How does a small helical protein grip a surface with so few large hydrophobic side chains? This site, on a SPOR domain-containing protein from Bacteroidota, offered a leucine and some small residues on short helices, bordered by polar and charged loops.

The target sequence: MAKIAVKTYKEAVEATPDVKNCFQAGLSGLGTNSTKVNAVNTRLFNGSVNIDLCTATKYANENRWDYSFGYNDKAYFIEVHPANTSEVDVVIKKLQWLKNWLSSQAPELNKIKAQTPYYWIQSGKGAILPGSNQARKVAQAGIKPMPSLRLS

The starting minibinder, 69 residues long: SYEELIRLRNELKELGAKIGVRIAEKFIEAYKKKPNEKALKRFNRLLRKYIKQVKELQRRAKLLKHNHQ

Folding the sequences together gives this model.
Amino acid sequence: MAKIAVKTYKEAVEATPDVKNCFQAGLSGLGTNSTKVNAVNTRLFNGSVNIDLCTATKYANENRWDYSFGYNDKAYFIEVHPANTSEVDVVIKKLQWLKNWLSSQAPELNKIKAQTPYYWIQSGKGAILPGSNQARKVAQAGIKPMPSLRLS
Amino acid sequence: SYEELIRLRNELKELGAKIGVRIAEKFIEAYKKKPNEKALKRFNRLLRKYIKQVKELQRRAKLLKHNHQ
Repeated sequence: MAKIAVKTYKEAVEATPDVKNCFQAGLSGLGTNSTKVNAVNTRLFNGSVNIDLCTATKYANENRWDYSFGYNDKAYFIEVHPANTSEVDVVIKKLQWLKNWLSSQAPELNKIKAQTPYYWIQSGKGAILPGSNQARKVAQAGIKPMPSLRLS
Repeated sequence: SYEELIRLRNELKELGAKIGVRIAEKFIEAYKKKPNEKALKRFNRLLRKYIKQVKELQRRAKLLKHNHQ
């Protein structure tokens, strides 16, 4: 039986009307935050998208997610955001927006998402108060902030 | 202001930031179709942030060229 071809990261971005004109080479879509993402084999980066900027007209008053990038033709989604306790609820709302957006508006990106596709990369030195309700929310959502992301 | 939005679009053109220009033109079109001062302030803030990042990436690219020469 013929296999259904899986789209590359670039093809999945171009198949997504909300972001098709925002594909950037390598990690350029992350701007200065590109230094927060690294990999064992940097040749495997497939491109990137500034989701927040690119979707701002259609979703102006919503809790939009920051960025996507491709690595080994899997889609990853990162939020660069302060990591103090008071910021947890906002990041959880942004994650919910992203999951809804992926399922409803970006099915081809959703189809190629990595096994662990969502990351919170902290901006600054803040930390979530241990034992707080917010620490439990982060653990339940599986999105604990980290200072940077390194892909194998 | 709307005048700032136009200036920011023009600055992106001078920087050669084609994706940024496309986005700025969408912001201009959206404001013209349905003026909204809250959205306009947000558009300008997003473009200012993006321009700062473009300039910084261009500065980094120049440094890498000099380090390889």

At the outset, binder helix 2 lay across the target's Cys22, Leu53 and Thr57, while helix 3 ran from the target's Ala60 past Leu53 to Gly31 and Thr32. Each mutant was made from the current lead, the best design up to then, and compared with it. Every structure and outcome here came from prediction, not from a measurement of affinity.

## K38R

Lys38, on binder helix 3, had no lasting contact with the target. With K38R, computed binding was essentially unchanged. Arginine found no partner either and kept the same charge, so the starting design remained the lead.

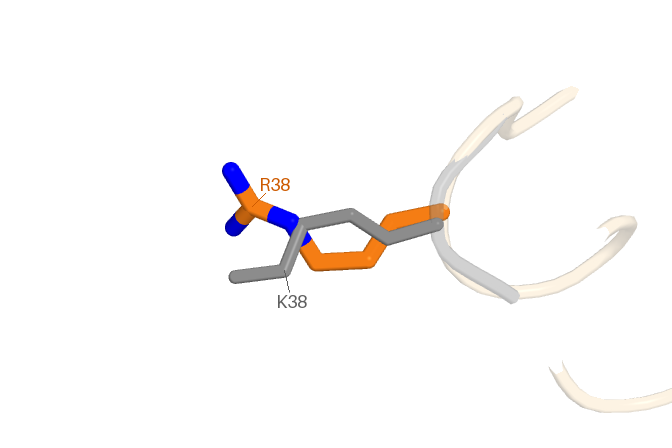
K38R, with no target residue near enough to draw; close-ups show old side chains in gray, new ones in orange and target residues in blue. The close-ups each come from a single predicted structure, whose polar contacts are dashed; the discussion ignores those that don't recur across predictions.

## F27Q/R42K

Phe27 on helix 2 rested against the target's Leu53, Ala56 and Thr57, and Arg42 on helix 3 hydrogen-bonded to the backbone of its Ala60. Together, the substitutions were expected to hurt, and were dropped. The mutant could not be placed reliably. A polar amide may suit that largely nonpolar patch poorly, or lysine may fall short of the backbone.

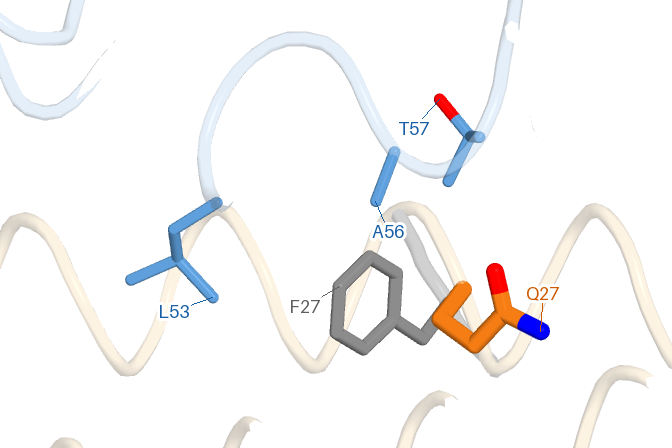
F27Q, laid onto the earlier pose, with target Leu53, Ala56 and Thr57.

## I19H

Ile19, on helix 2, leaned on the target's Cys22 and Gln24. Computed binding went up sharply with I19H, which became the lead. Histidine kept both contacts and added a hydrogen bond to Gln24, something a hydrocarbon side chain cannot do. Binder Gln53 also gained one to target Thr32, though Ile23 left Cys22. The new polar bonds probably explained the gain.

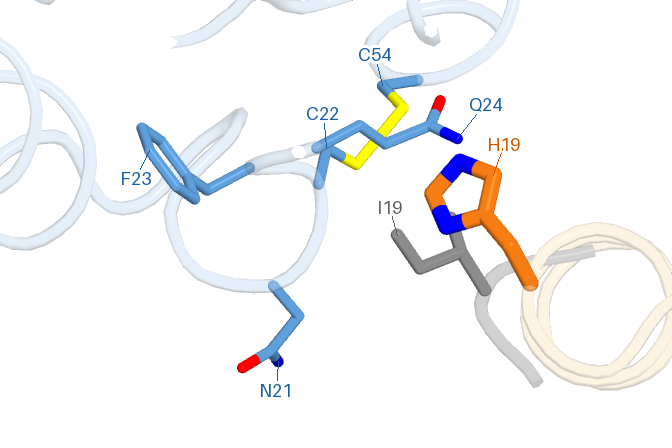
I19H with target Asn21, Cys22, Phe23, Gln24 and Cys54.

## R22K/K38R

In this lead, binder Arg22 only grazed the target's Asn21, and Lys38 its Asn61. The double substitution was expected to help, and was carried forward. Lys22 stayed marginal, while Arg38 settled against Asn61, perhaps through its broader guanidinium group. Yet K38R alone had made no difference in the starting design, so neither substitution could claim the credit.

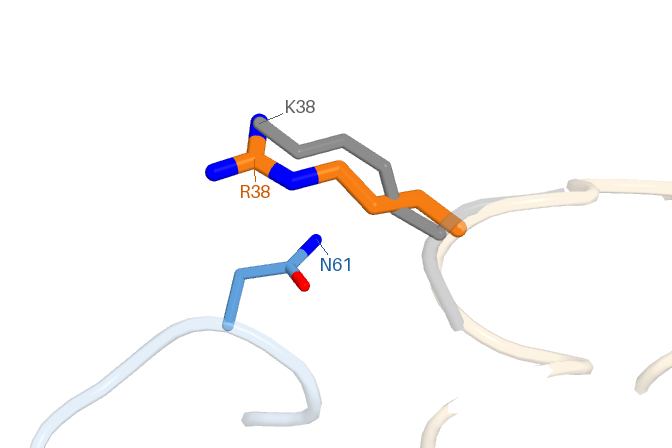
K38R with target Asn61.

## R42Y/L46F

On helix 3, Arg42 now just brushed the target's Ala60, and Leu46 sat lightly by its Asp52, Leu53, Ala56 and Arg64. With aromatics at both positions, computed binding went down steeply, and the lead stood. No dependable pose emerged. Two rigid rings may have crowded this stretch, though either could have been responsible.

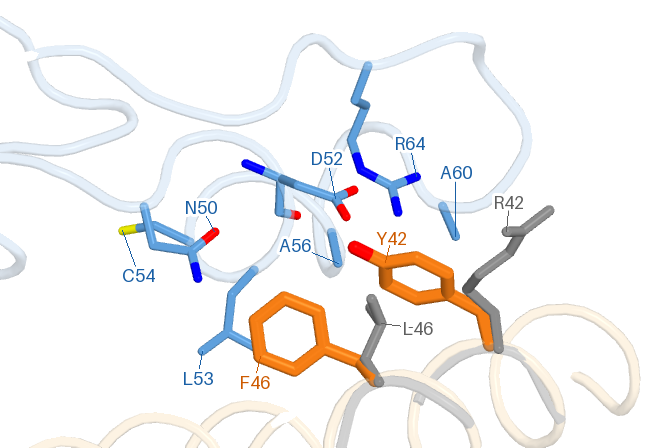
R42Y/L46F, laid onto the earlier pose, with target Asn50, Asp52, Leu53, Cys54, Ala56, Ala60 and Arg64.

## L46K

Here Leu46, at the fringe of those same four target residues, changed alone. L46K was expected to hurt, and was not kept. Lysine formed a salt bridge with Asp52 and lay against Leu53, but brought its charge close to Arg64. Binder Phe43 also lost target Ala56, and Gln53 its hydrogen bond to Thr32. Repulsion and the cost of shedding water plausibly outweighed the salt bridge.

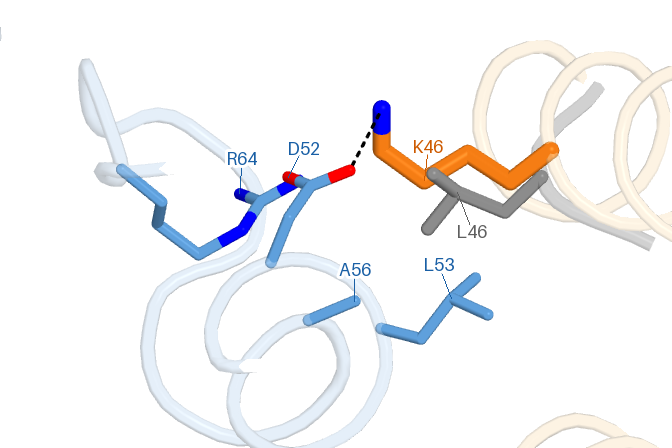
L46K with target Asp52, Leu53, Ala56 and Arg64.

## F27W/F43L

Binder Phe27 covered the target's Leu53, Ala56 and Thr57, sharing the last two with Phe43. Enlarging one and shrinking the other sent computed binding far down, so both stayed as they were. Trp27 touched Leu53 and hydrogen-bonded to Thr57, while Leu43 reached only Ala56. Binder Ala30 lost Thr57, and Gln53 its bond to Thr32. One hydrogen bond apparently could not replace the close packing around Thr57.

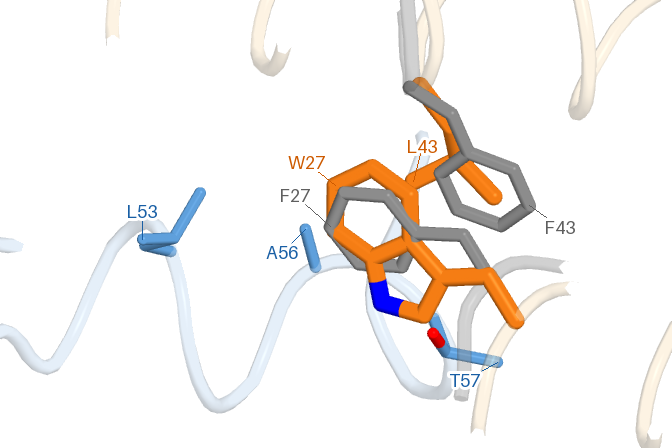
F27W/F43L with target Leu53, Ala56 and Thr57.

## F27M

Next, Phe27 alone was replaced over that same Leu53, Ala56 and Thr57 patch. Computed binding went up, making F27M the new lead. Methionine itself only skimmed Ala56 and Thr57, but binder Ile23, Phe43 and Leu46 gained contacts with target Cys54, Ala60 and Asp52, respectively. In exchange, His19 lost its bond to Gln24, Ala30 left Thr57, and Phe43 left Ala56. A slimmer, flexible, nonpolar side chain may have let the helices seat differently.

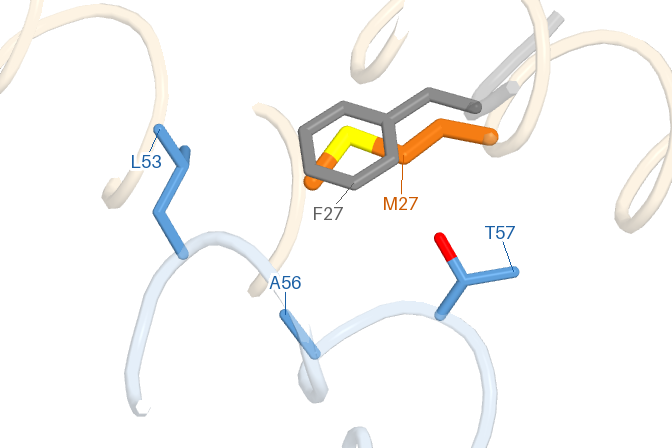
F27M with target Leu53, Ala56 and Thr57.

## H19E/L47M

Binder His19 now rested only on the target's Cys22, and Leu47 on helix 3 scarcely met its Leu53. This pair was expected to hurt badly, and was discarded. The binder had no trustworthy placement. A carboxylate against cysteine could be costly to strip of water, but methionine might also have disturbed the helices.

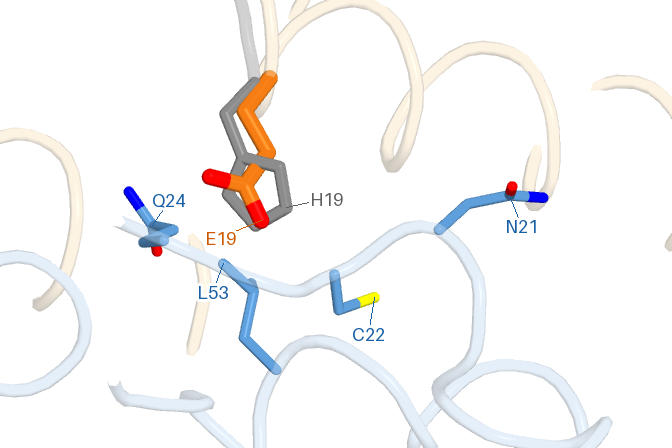
H19E, laid onto the earlier pose, with target Asn21, Cys22, Gln24 and Leu53.

## H19I

This mutant returned His19, still against target Cys22, to the original isoleucine. Computed binding went down, and histidine stayed. Ile19 touched Cys22 and Gln24, Met27 met Thr57, and Arg42 bonded to the Ala60 backbone, near the like charge of Arg64. However, binder Arg38 lost Asn61, and Phe43 lost Thr57 and Ala60. Since histidine's hydrogen bond was already gone, the cost may have come from these distant shifts.

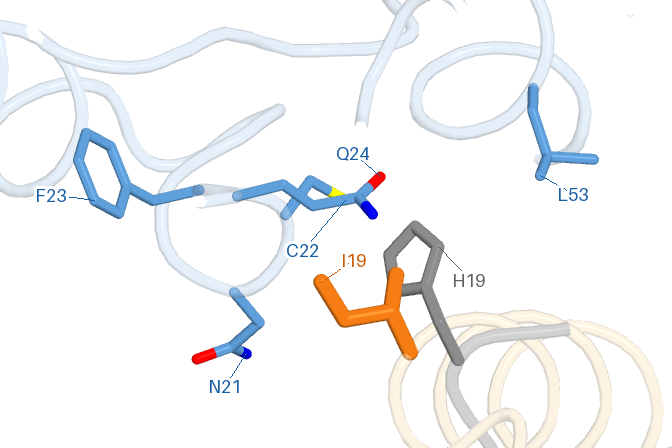
H19I with target Asn21, Cys22, Phe23, Gln24 and Leu53.

## K26E/R60H

Lys26 on helix 2 lay at the edge of the target's Thr57, and the binder's Arg60 on helix 3 leaned on Thr32. The substitutions were expected to hurt considerably, and neither was kept. No convincing pose was found. Removing two positive charges and adding a negative one may have suited a site carrying Asp52 and Glu62 poorly.

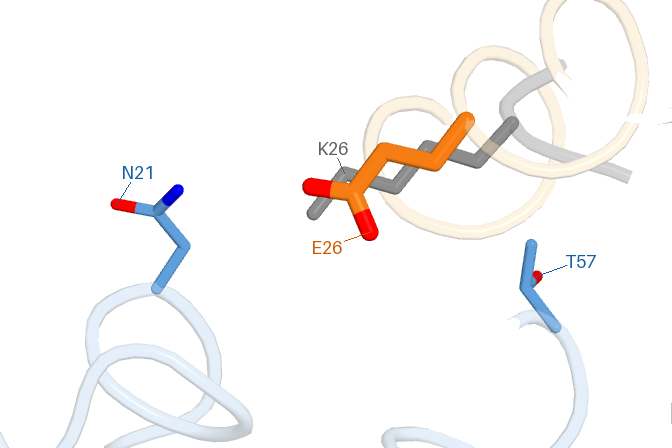
K26E with target Asn21 and Thr57.

## E56N/R60S

Binder Glu56 and Arg60, a turn apart on helix 3, both lay against target Thr32. Shortening them drove computed binding well down, leaving the lead in place. The pose was again uncertain. Asparagine and serine probably lacked the reach to cover Thr32, and both also favor a helix less.

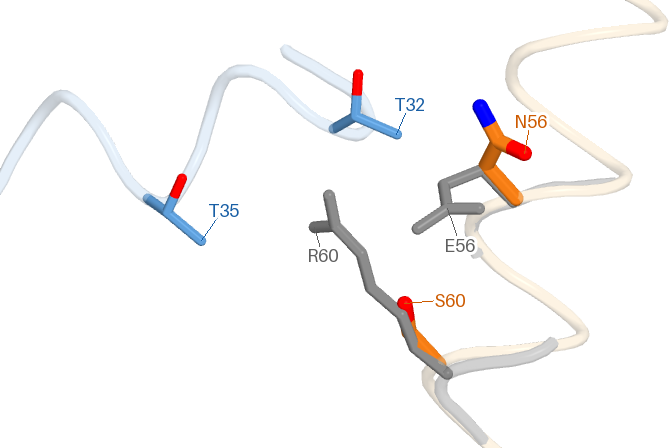
E56N/R60S, laid onto the earlier pose, with target Thr32 and Thr35.

## R42K/L57M

Binder Arg42 now lay along the target's Asn61 and hydrogen-bonded to it, while Leu57 covered its Gly31 and Thr32. Conservative as they looked, these substitutions were expected to hurt a great deal, and were set aside. Lys42 kept the hydrogen bond without the packing, and Met57 kept both contacts. So small a difference did not explain so large a drop.

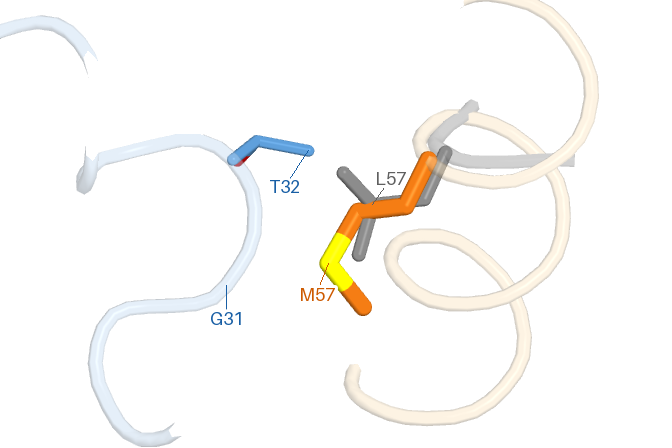
L57M with target Gly31 and Thr32.

## H19I/N36D

His19 touched target Cys22, and Asn36, in the binder loop before helix 3, hardly reached target Asn61. Computed binding went up, and this mutant took the lead. Ile19 met Cys22 and Gln24. Asp36 and Arg38 both hydrogen-bonded to Asn61, and Arg42 to the backbone of Ala60 and Glu62, although Phe43 lost Thr57 and Ala60. Because H19I alone had lowered computed binding in the same lead, N36D was the likely source of the gain, its carboxylate accepting a hydrogen bond and perhaps organizing the nearby arginines.

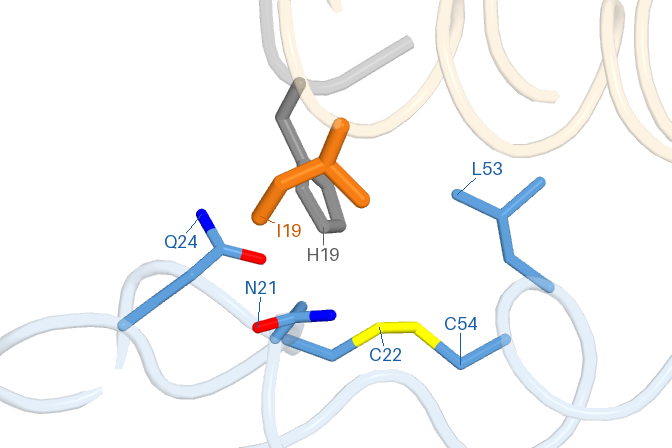
H19I with target Asn21, Cys22, Gln24, Leu53 and Cys54.

## D36N/L57I

Binder Asp36 held that hydrogen bond to target Asn61, and Leu57 lay over Gly31 and Thr32. Changing both was expected to hurt, so the lead was retained. Ile57 kept leucine's contacts, but Asn36 drifted to the margin of Asn61. Arg38 lost its bond there, and Arg42 traded the Glu62 backbone for Asn61. This again pointed to aspartate supporting the network, though isoleucine's branching could have contributed.

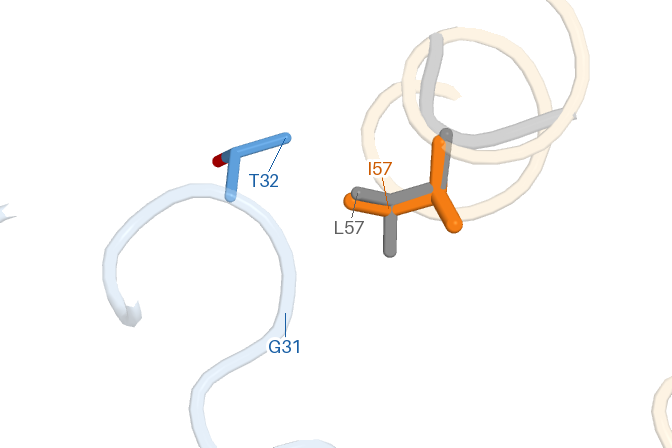
L57I with target Gly31 and Thr32.

## K41R/H66S

Neither Lys41 nor His66, both on helix 3, engaged the target steadily. Computed binding stayed about level, and the lead did not change. The replacements made no lasting contacts either, as might be expected outside the interface.

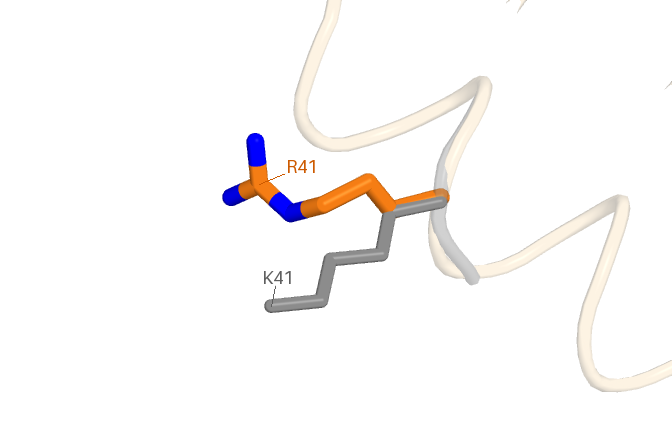
K41R, with no target residue near enough to draw.

## What the target wants

The best design was the lead reached with H19I/N36D, carrying R22K/F27M/N36D/K38R relative to the start. Its predicted binding was far better than the starting design's, and its interface was modelled with confidence.

Its sequence: SYEELIRLRNELKELGAKIGVKIAEKMIEAYKKKPDERALKRFNRLLRKYIKQVKELQRRAKLLKHNHQ

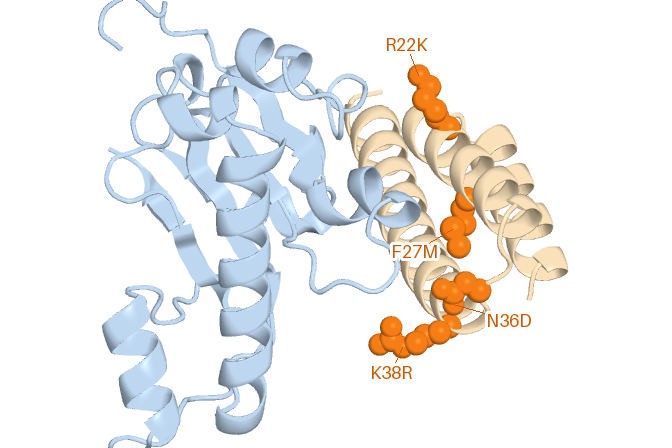
The final complex, target in pale blue and binder in pale orange, with side chains that differ from the start as orange spheres.

The predictions favored a nonpolar center, with binder Ile23, Leu46 and Tyr50 around target Leu53, Phe43 on Ala56, and flexible Met27 beside Lys26 on Thr57. At the target's Ala60 to Glu62 loop, they favored hydrogen bonding from an aspartate at binder position 36 and arginines at 38 and 42. Around target Gly31 and Thr32, they favored keeping binder Gln53, Leu57 and the long side chains of Glu56 and Arg60. Over target Cys22, binder position 19 did better with histidine in direct comparisons, although isoleucine served alongside Asp36.

The predictions argued against lysine at binder position 46, where a salt bridge came with a like-charged neighbor. With less certainty, since these substitutions came in pairs, they also disfavored glutamate at 19 or 26, glutamine or tryptophan at 27, larger rings at 42 and 46, and short side chains facing Thr32.